Researcher: The target is a mannosyl-glycoprotein endo-beta-N-acetylglucosamidase-like domain-containing protein from a Verrucomicrobiales bacterium.

Target sequence: MHEPDFVYTNSQSFMDAVGHCVDFINFTTPRDKRVPRSIIIAMAGIESGWGTSRFTKEGNNLFGIRTWDPDTPQMKPLDLPNAEFGVKTYPTKCASVQDAINILNTHPAYEKFRIERKRQSELDAWDYNLLAYHISPWSTNEKYSKMIVNTIKSKELP

Starting minibinder: SFEKIAEKFLEKLKPNFTEEQLEEMEEAAENNDPRKLLKLFRKFMVMPLGGAASDTAKGLLGSNENHRKQILIADQFSRFLKEKVKEVEEAENQ

The two are predicted to dock like this:
Amino acid sequence: MHEPDFVYTNSQSFMDAVGHCVDFINFTTPRDKRVPRSIIIAMAGIESGWGTSRFTKEGNNLFGIRTWDPDTPQMKPLDLPNAEFGVKTYPTKCASVQDAINILNTHPAYEKFRIERKRQSELDAWDYNLLAYHISPWSTNEKYSKMIVNTIKSKELP
Amino acid sequence: SFEKIAEKFLEKLKPNFTEEQLEEMEEAAENNDPRKLLKLFRKFMVMPLGGAASDTAKGLLGSNENHRKQILIADQFSRFLKEKVKEVEEAENQ
């Protein structure tokens, strides 16, 4: 199985491309470590401006993941040239999807997300309200969890 | 003084680190080792604070006061550690 190409011309093809990355990653991801596909798609759309961000177009970063390590491939923000952080860059957009999934699985800020995912593993369908609530630390936008849920609903993601 | 200042920063930033990562960094602080502490901070500090859809300061710092403070504190700590490493390097070259 090879990493899929990431090609898009609108929001629907963008969502399809992100979904194909998730499917590819899930092929080698234990079931209990998988993040729901619709969550990742919604996060990517919100964080990348549906693929229009300079960080996404030039650096393949779908999620706004930052680094303080100058040896990590990164882009500097144009409006904050003196920031100590940069926005990570990746060889492919799917690599940024993998990094986002890894952060949700390992970073201490998302421990409650991991507990809730496990609790829901016994359900017939995901309760995206509770899952998204525990992803709130991801964004500087205080309405982030509602944006995720509203995106899933409005884009009719499963 | 290096240890005290470093521990104040680590306390403010501790939600970003596992307990094990904090222990490693606190040990480096206790040993007065700014090189090791800077290396550990760079390695462990992963902050997926989104809002990178825009290059504007507003988009990059966002509307969430707590997240904005974490970004700024991380920047301050990075600068502090770099300054202390520079001081050590200058002393070694004299």

Modeller: Every structure and binding effect here is a computer prediction, not a measurement.

Researcher: The first variant swaps the binder's alanine 52 to serine, alanine 57 to leucine and serine 63 to threonine. The old residues make backbone hydrogen bonds to target Ser53, Asp79 and Thr140, respectively. What's that likely to do to binding?

Modeller: Likely nothing. Binder Thr63 adds contact with target Glu142, but Ser52 loses its bond and Leu57 lacks alanine's contact with target Leu80. Small gains and losses may cancel.

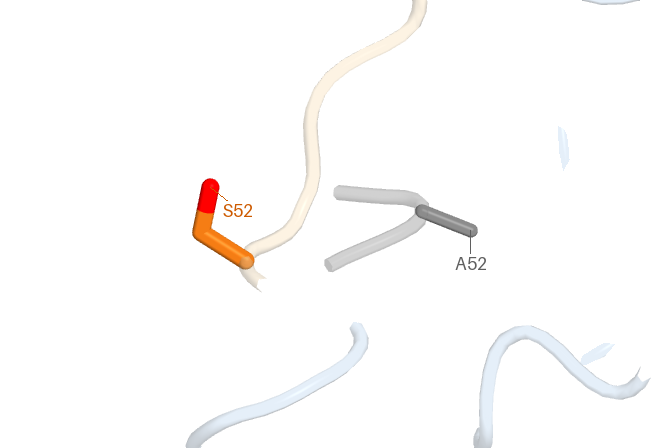
Alanine 52 to serine, old binder overlaid on the new pose, with the old side chain gray, the new orange and no target residue (otherwise blue) near enough to draw. Dashes in these pictures mark polar contacts in a single prediction; the text follows the consensus of the predictions, so the two can differ.

Researcher: Rate phenylalanine 17 to asparagine, alanine 52 to valine, asparagine 64 to histidine and histidine 67 to phenylalanine. Binder Phe17 grazes target Pro108, while the others hydrogen-bond to the target at Ser53, Thr140, and Pro137 and Ser139, respectively.

Modeller: Neutral, most likely. Binder Val52 reaches target Phe55, Gly64 and Val87, while Phe67 cannot make histidine's hydrogen bonds, perhaps an even trade. The starting binder remains the working design.

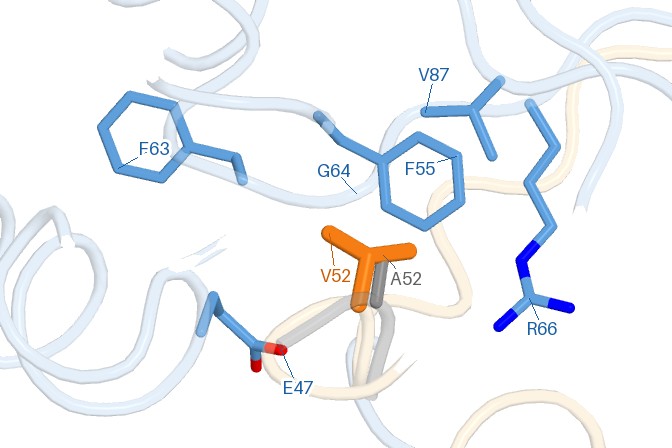
Alanine 52 to valine, with target Phe55, Gly64 and Val87.

Researcher: Would leucine 60 to alanine bind better or worse? That helix residue rests against target Phe55, Pro77 and Leu80, and its backbone bonds to target Arg66.

Modeller: Better; predicted binding improves, and this becomes the working design. Alanine keeps the Arg66 bond and Pro77 contact, while binder Ala53 and Pro48 now meet target Phe55 and His107. Removing bulk may let the neighbouring loop settle more comfortably.

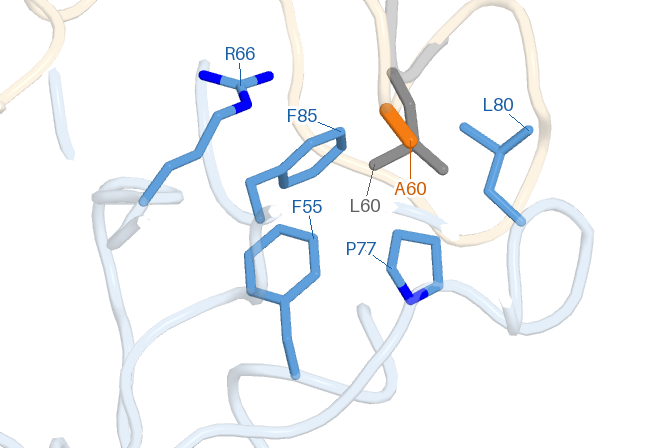
Leucine 60 to alanine, with target Phe55, Arg66, Pro77 and Leu80.

Researcher: What are proline 15 to serine, leucine 49 to glycine and asparagine 64 to serine likely to do? Binder Pro15 skims the target around Pro108, Leu49 sits in a loop against target Met43, and Asn64 touches target Thr140.

Modeller: Likely enhance binding, so all three enter the working design. Binder Gly49 makes backbone hydrogen bonds to target Phe63, Gly64 and Arg66, and its neighbours add bonds to target Arg66 and Glu47. The serines change little at the interface. Glycine's flexibility plausibly allows this network, though its contribution isn't isolated.

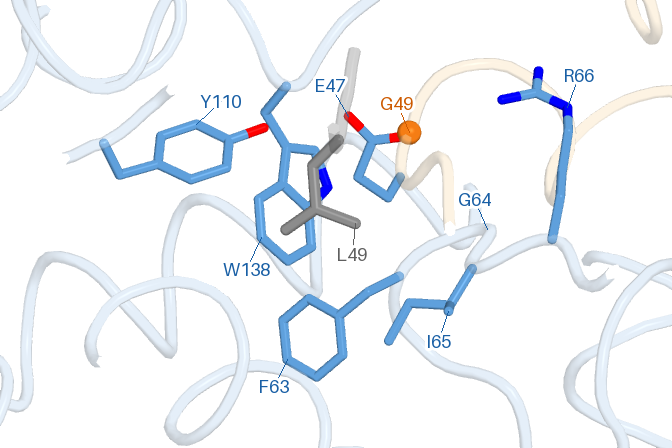
Leucine 49 to glycine, with target Phe63, Gly64 and Arg66.

Researcher: Rate glycine 49 to serine, alanine 52 to serine and histidine 67 to phenylalanine. Binder Gly49 holds those backbone bonds, Ala52 brushes target Glu47, and His67 bonds to target Ser139.

Modeller: Harmful, most likely. Binder Ser49 bonds to target Glu47 and Trp138 but gives up Phe63 and Gly64. The other swaps both appeared in neutral variants, so I suspect the disturbed backbone network.

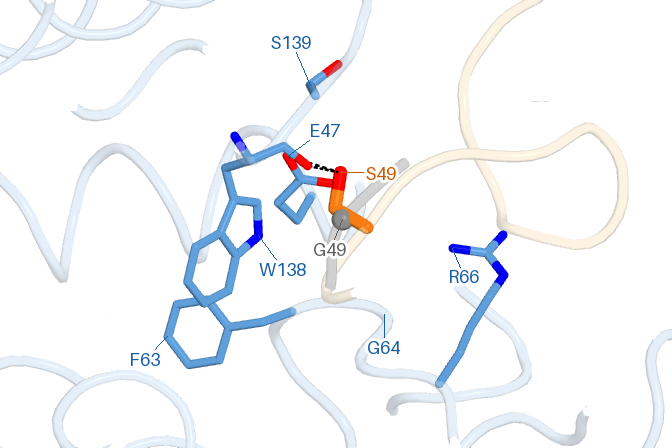
Glycine 49 to serine, with target Glu47, Phe63, Gly64 and Trp138.

Researcher: Suppose I order glycine 49 to alanine, glycine 50 to phenylalanine and glycine 62 to histidine. Alongside Gly49's network, binder Gly50 bonds to target Glu47, while Gly62 has no lasting contact. Better or worse?

Modeller: Worse; predicted binding drops. Binder Phe50 enters a hydrophobic pocket including target Met43, Ala100, Ile103 and Leu104, but the hydrogen bonds at 49 and 50 disappear. His62 finds no partner. Filling the pocket this way apparently doesn't repay those losses.

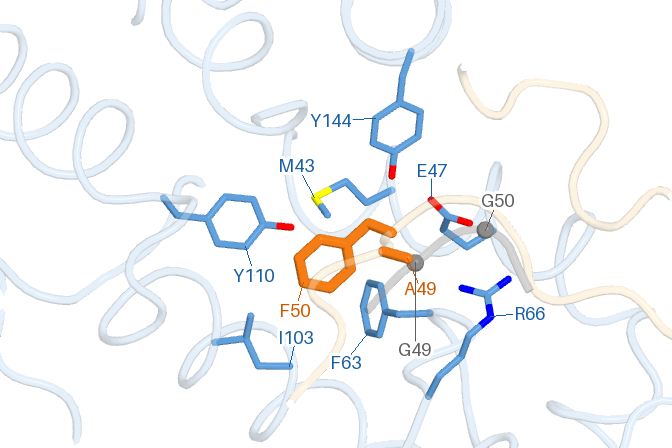
Glycine 50 to phenylalanine and glycine 49 to alanine, old binder overlaid, with target Met43, Phe63, Ile103 and Tyr110.

Researcher: What's alanine 52 to serine likely to do alone? The alanine only brushes target Glu47.

Modeller: Likely nothing. The serine just grazes target Arg66, and its hydroxyl finds no hydrogen bond, suggesting this side chain contributes little.

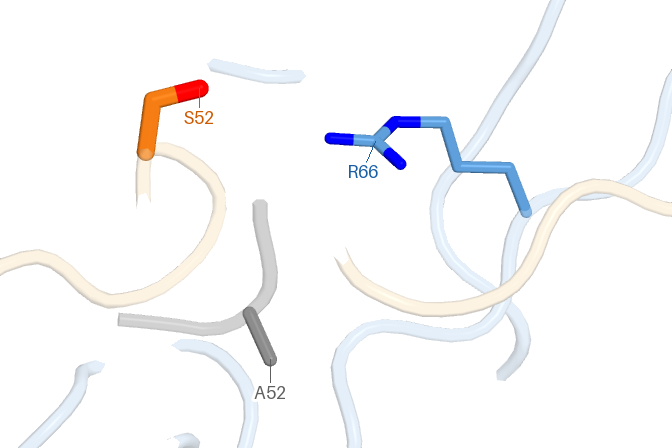
Alanine 52 to serine, old binder overlaid, with target Arg66.

Researcher: Rate serine 78 to phenylalanine. That serine, on the binder's last helix, hydrogen-bonds to target Glu84.

Modeller: Harmful, most likely. The ring touches target Trp68, Pro70 and Glu84, and binder Arg42 gains salt bridges to target Asp69 and Asp71, yet the Glu84 hydrogen bond is gone. A small hydroxyl seems to suit that carboxylate better than a bulky ring.

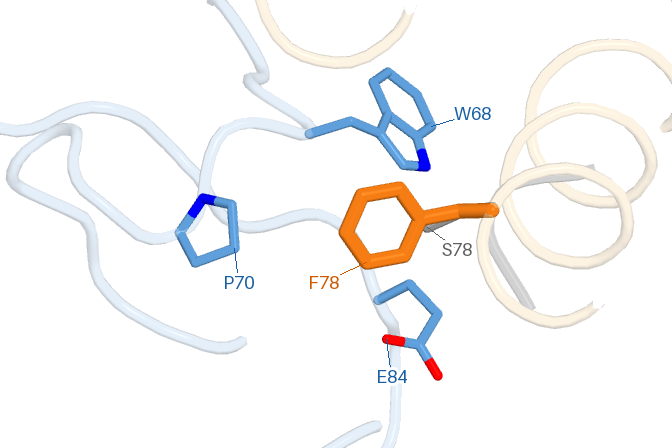
Serine 78 to phenylalanine, with target Trp68, Pro70 and Glu84.

Researcher: Better or worse with phenylalanine 17 to isoleucine, methionine 47 to glutamine, aspartate 55 to tryptophan and serine 63 to glutamine? Binder Met47 lies against target Trp68. Asp55 forms a salt bridge with target Arg54 and bonds to the backbone of target Leu78 and Asp79. The other two hardly touch.

Modeller: Far worse, as predicted. Binder Trp55 keeps none of aspartate's interactions, Gln47 leaves target Trp68, and Gly49 loses its bonds to target Phe63 and Gly64. Losing the charged anchor is a plausible cause, but the swaps can't be separated.

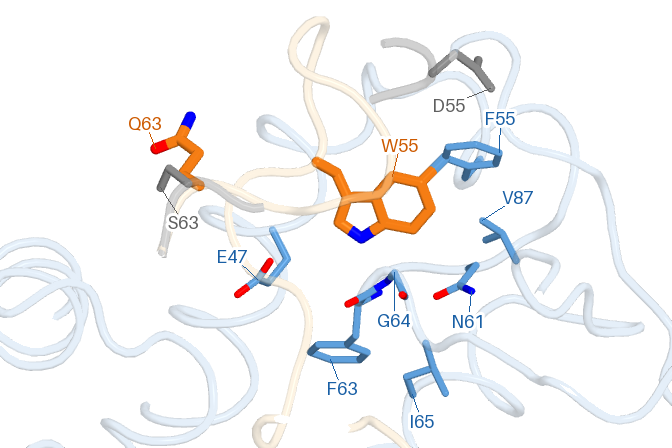
Aspartate 55 to tryptophan and serine 63 to glutamine, old binder overlaid, with target Glu47, Phe55 and Phe63.

Researcher: What about phenylalanine 17 to tyrosine, alanine 60 to phenylalanine, serine 63 to aspartate and aspartate 75 to glutamine? Positions 17 and 63 are peripheral, binder Ala60 touches target Pro77, and Asp75 hydrogen-bonds to target Trp68 and Glu84.

Modeller: They likely diminish binding greatly. Binder Phe60 presses against target Phe55, Arg66, Phe85 and Val87 without alanine's backbone bond. Gln75 loses the Trp68 bond, and binder Met47 releases target Arg66 and Trp68. Crowding at 60 would fit the earlier gain from shrinking it, though 75 may share the blame.

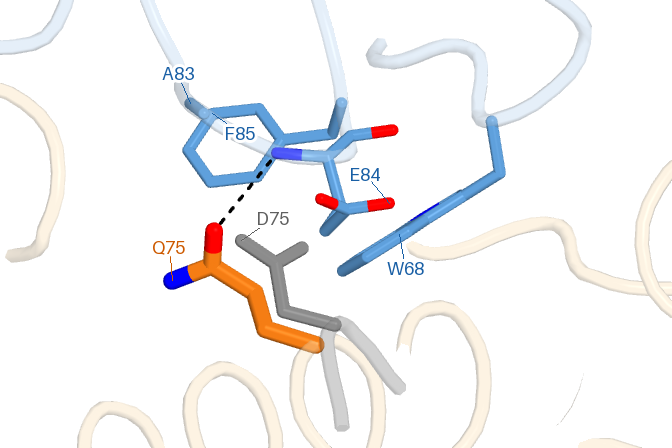
Aspartate 75 to glutamine, with target Trp68, Glu84 and Phe85.

Researcher: Rate arginine 42 to glutamine, glycine 50 to alanine and threonine 56 to serine. Binder Arg42 leans on target Asp69 and Pro70, Gly50 bonds to target Glu47, and Thr56 skims target Asp79.

Modeller: Neutral, most likely, so the working design stands. Binder Gln42 keeps both contacts and adds target Trp68, while Ala50 trades its backbone bond for one to target Gly64. Position 42 apparently needs no positive charge.

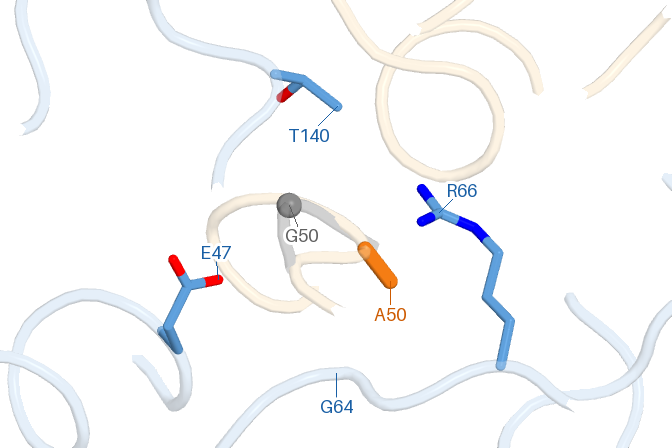
Glycine 50 to alanine, with target Glu47 and Gly64.

Researcher: Does glycine 51 to isoleucine, with alanine 52 to proline and arginine 79 to proline, bind better or worse? The first two make little contact. Binder Arg79 has a salt bridge to target Glu84 and a bond to the backbone of target Asn82.

Modeller: Much worse, by the prediction. Binder Ile51 gains contacts with target Phe55, Gly64 and Arg66, but Pro79 loses both polar interactions. Proline also lacks the backbone NH that a helix needs, so it may strain this one, while the other swaps could stiffen the loop.

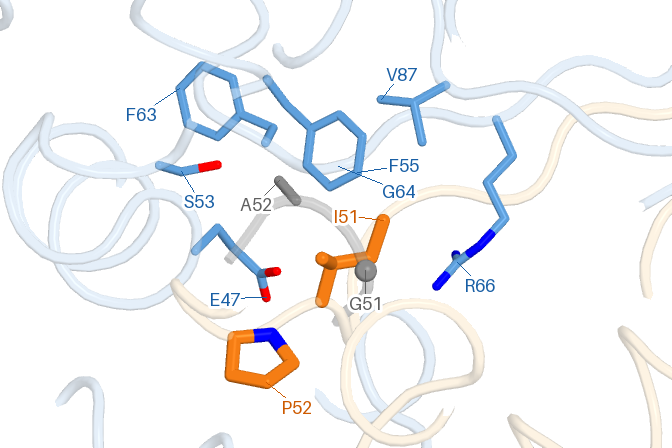
Glycine 51 to isoleucine and alanine 52 to proline, with target Glu47, Phe55, Gly64 and Arg66.

Researcher: What's the likely effect of asparagine 16 to serine, arginine 42 to lysine, serine 54 to threonine and serine 78 to arginine? Binder Asn16 and Ser54 graze the target, Arg42 contacts target Asp69 and Pro70, and Ser78 bonds to target Glu84.

Modeller: Likely much weaker binding. Yet binder Lys42 keeps its contacts, Thr54 gains target Phe55, and Arg78 forms a salt bridge with target Glu84. The contacts don't explain the drop. As with phenylalanine, bulk at 78 may be unwelcome.

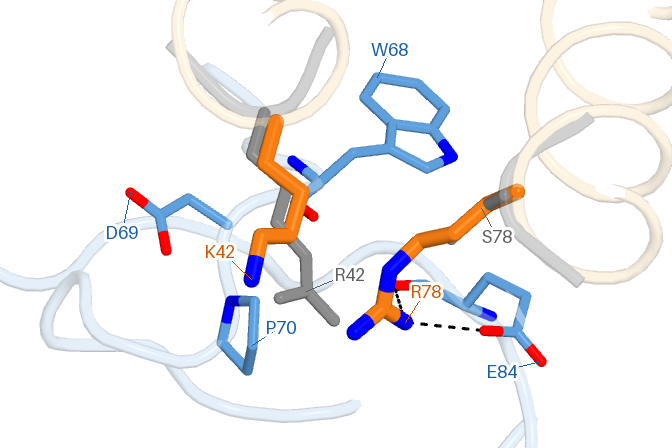
Serine 78 to arginine and arginine 42 to lysine, with target Trp68, Asp69, Pro70 and Glu84.

Researcher: Rate glycine 49 to lysine, alanine 52 to glycine and aspartate 75 to serine. Binder Gly49 bonds to target Phe63, Gly64 and Arg66, Ala52 brushes target Glu47, and Asp75 bonds to target Trp68 and Glu84.

Modeller: Very harmful, most likely. Binder Lys49 keeps only the Gly64 bond and lies against the like-charged target Arg66. Ser75 loses both of aspartate's bonds, and binder Asp55 loses its hold on the target backbone. Damage at several anchors probably adds up.

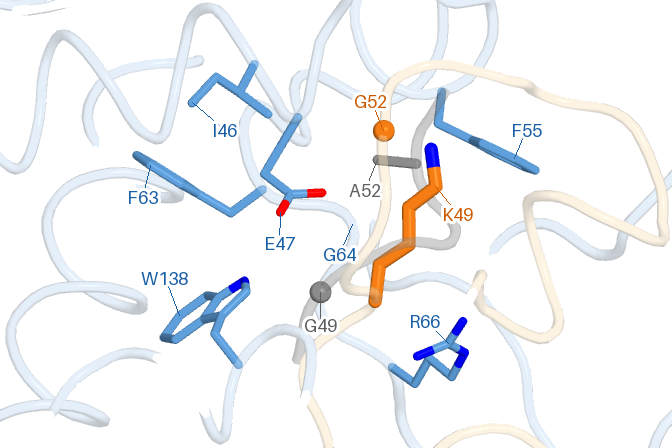
Glycine 49 to lysine and alanine 52 to glycine, with target Glu47, Phe63, Gly64 and Arg66.

Researcher: Better or worse with serine 15 to proline, glycine 49 to leucine, alanine 57 to lysine and histidine 67 to glutamine? Binder Ser15 is peripheral, Gly49 holds its backbone network, Ala57 meets target Asp79 and Leu80, and His67 meets target Ser139 and Thr140.

Modeller: Better; predicted binding improves, and the working design takes all four. Binder Leu49 now fills the pocket of target Met43, Ile65, Ala100, Ile103 and Leu104, with backbone bonds to target Tyr110 and Trp138. Binder Gln67 moves onto that tryptophan, and Lys57 keeps target Leu80. Leucine sat less deeply before, so the accompanying swaps may help seat it.

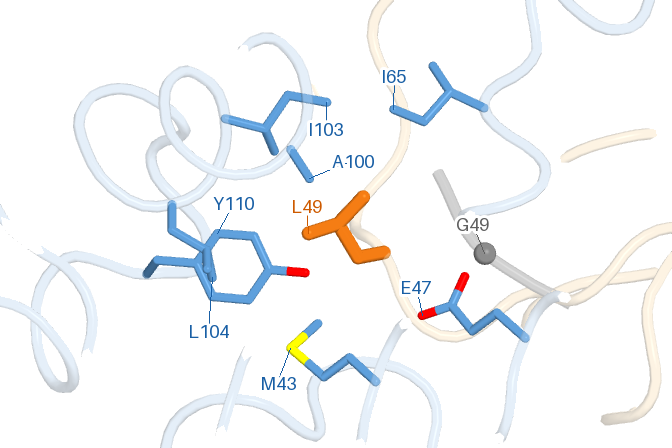
Glycine 49 to leucine, with target Met43, Ile65, Ala100, Ile103 and Leu104.

Researcher: What are arginine 42 to alanine, aspartate 55 to serine and arginine 79 to lysine likely to do? Binder Arg42 touches target Asp69 and Pro70, while Asp55 and Arg79 form salt bridges with target Arg54 and Glu84.

Modeller: Likely diminish binding sharply. Both salt bridges vanish, even though lysine keeps the charge at 79. The pose shifts, and binder Leu49 loses target Met43 and Ile65. Those charged pairs may hold the binder in register.

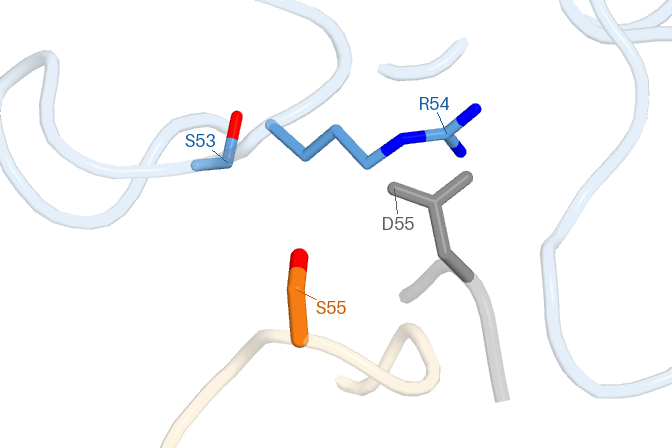
Aspartate 55 to serine, old binder overlaid, with target Ser53 and Arg54.

Researcher: Rate alanine 60 to isoleucine. The alanine touches target Pro77 and Leu80, with a backbone bond to target Arg66.

Modeller: Very harmful, most likely. Isoleucine keeps all that and adds target Phe55 and Phe85, but binder Leu49 loses target Met43 and Ala100, and Val46 slips from target His107. Extra bulk seems to lever the loop away from the pocket.

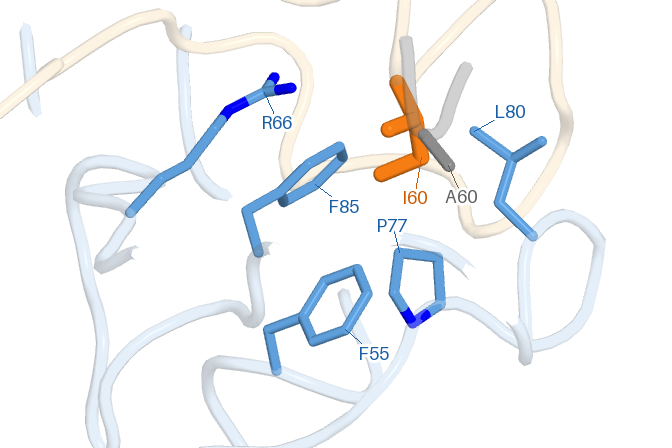
Alanine 60 to isoleucine, with target Phe55, Pro77, Leu80 and Phe85.

Researcher: Which design comes out best overall?

Modeller: The working design, confidently modelled and predicted to bind far better than the start. It carries alanine 57 to lysine, leucine 60 to alanine, asparagine 64 to serine and histidine 67 to glutamine, with positions 15 and 49 back at their original residues.

Final sequence: SFEKIAEKFLEKLKPNFTEEQLEEMEEAAENNDPRKLLKLFRKFMVMPLGGAASDTKKGALGSSENQRKQILIADQFSRFLKEKVKEVEEAENQ

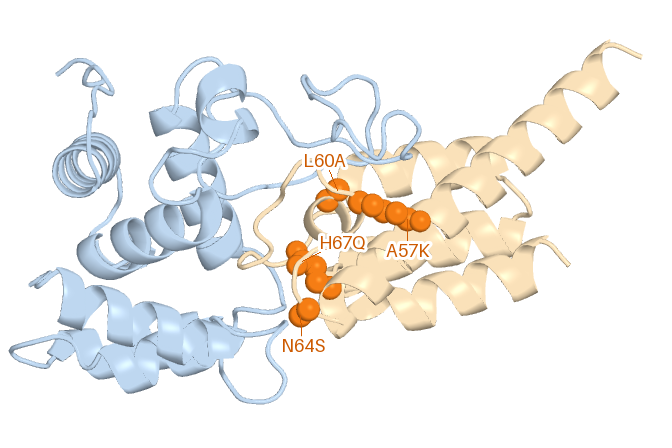
The final complex, target pale blue and binder pale orange, with side chains that differ from the start as orange spheres.

Researcher: What does this target want from a binder?

Modeller: The predictions favor a tiny side chain at binder position 60 and a well-seated leucine at 49, filling the pocket around target Met43 and Ile103. Glycine at 49 offers an alternative through backbone bonds. Binder Met47 and Pro48 add nonpolar contact around target Trp68 and Trp138.

They also favor keeping the polar anchors: binder Asp55 against target Arg54, Asp75 bonded to target Trp68, and Ser78 and Arg79 around target Glu84. Of these, only Ser78 is tested alone. Positions 42 and 52 appear to tolerate modest changes.

Avoid bulk at 60 and 78, and probably serine, alanine or lysine at 49 and proline in the last helix. Added contacts tend not to pay in these models when they displace the loop or cost a well-placed hydrogen bond.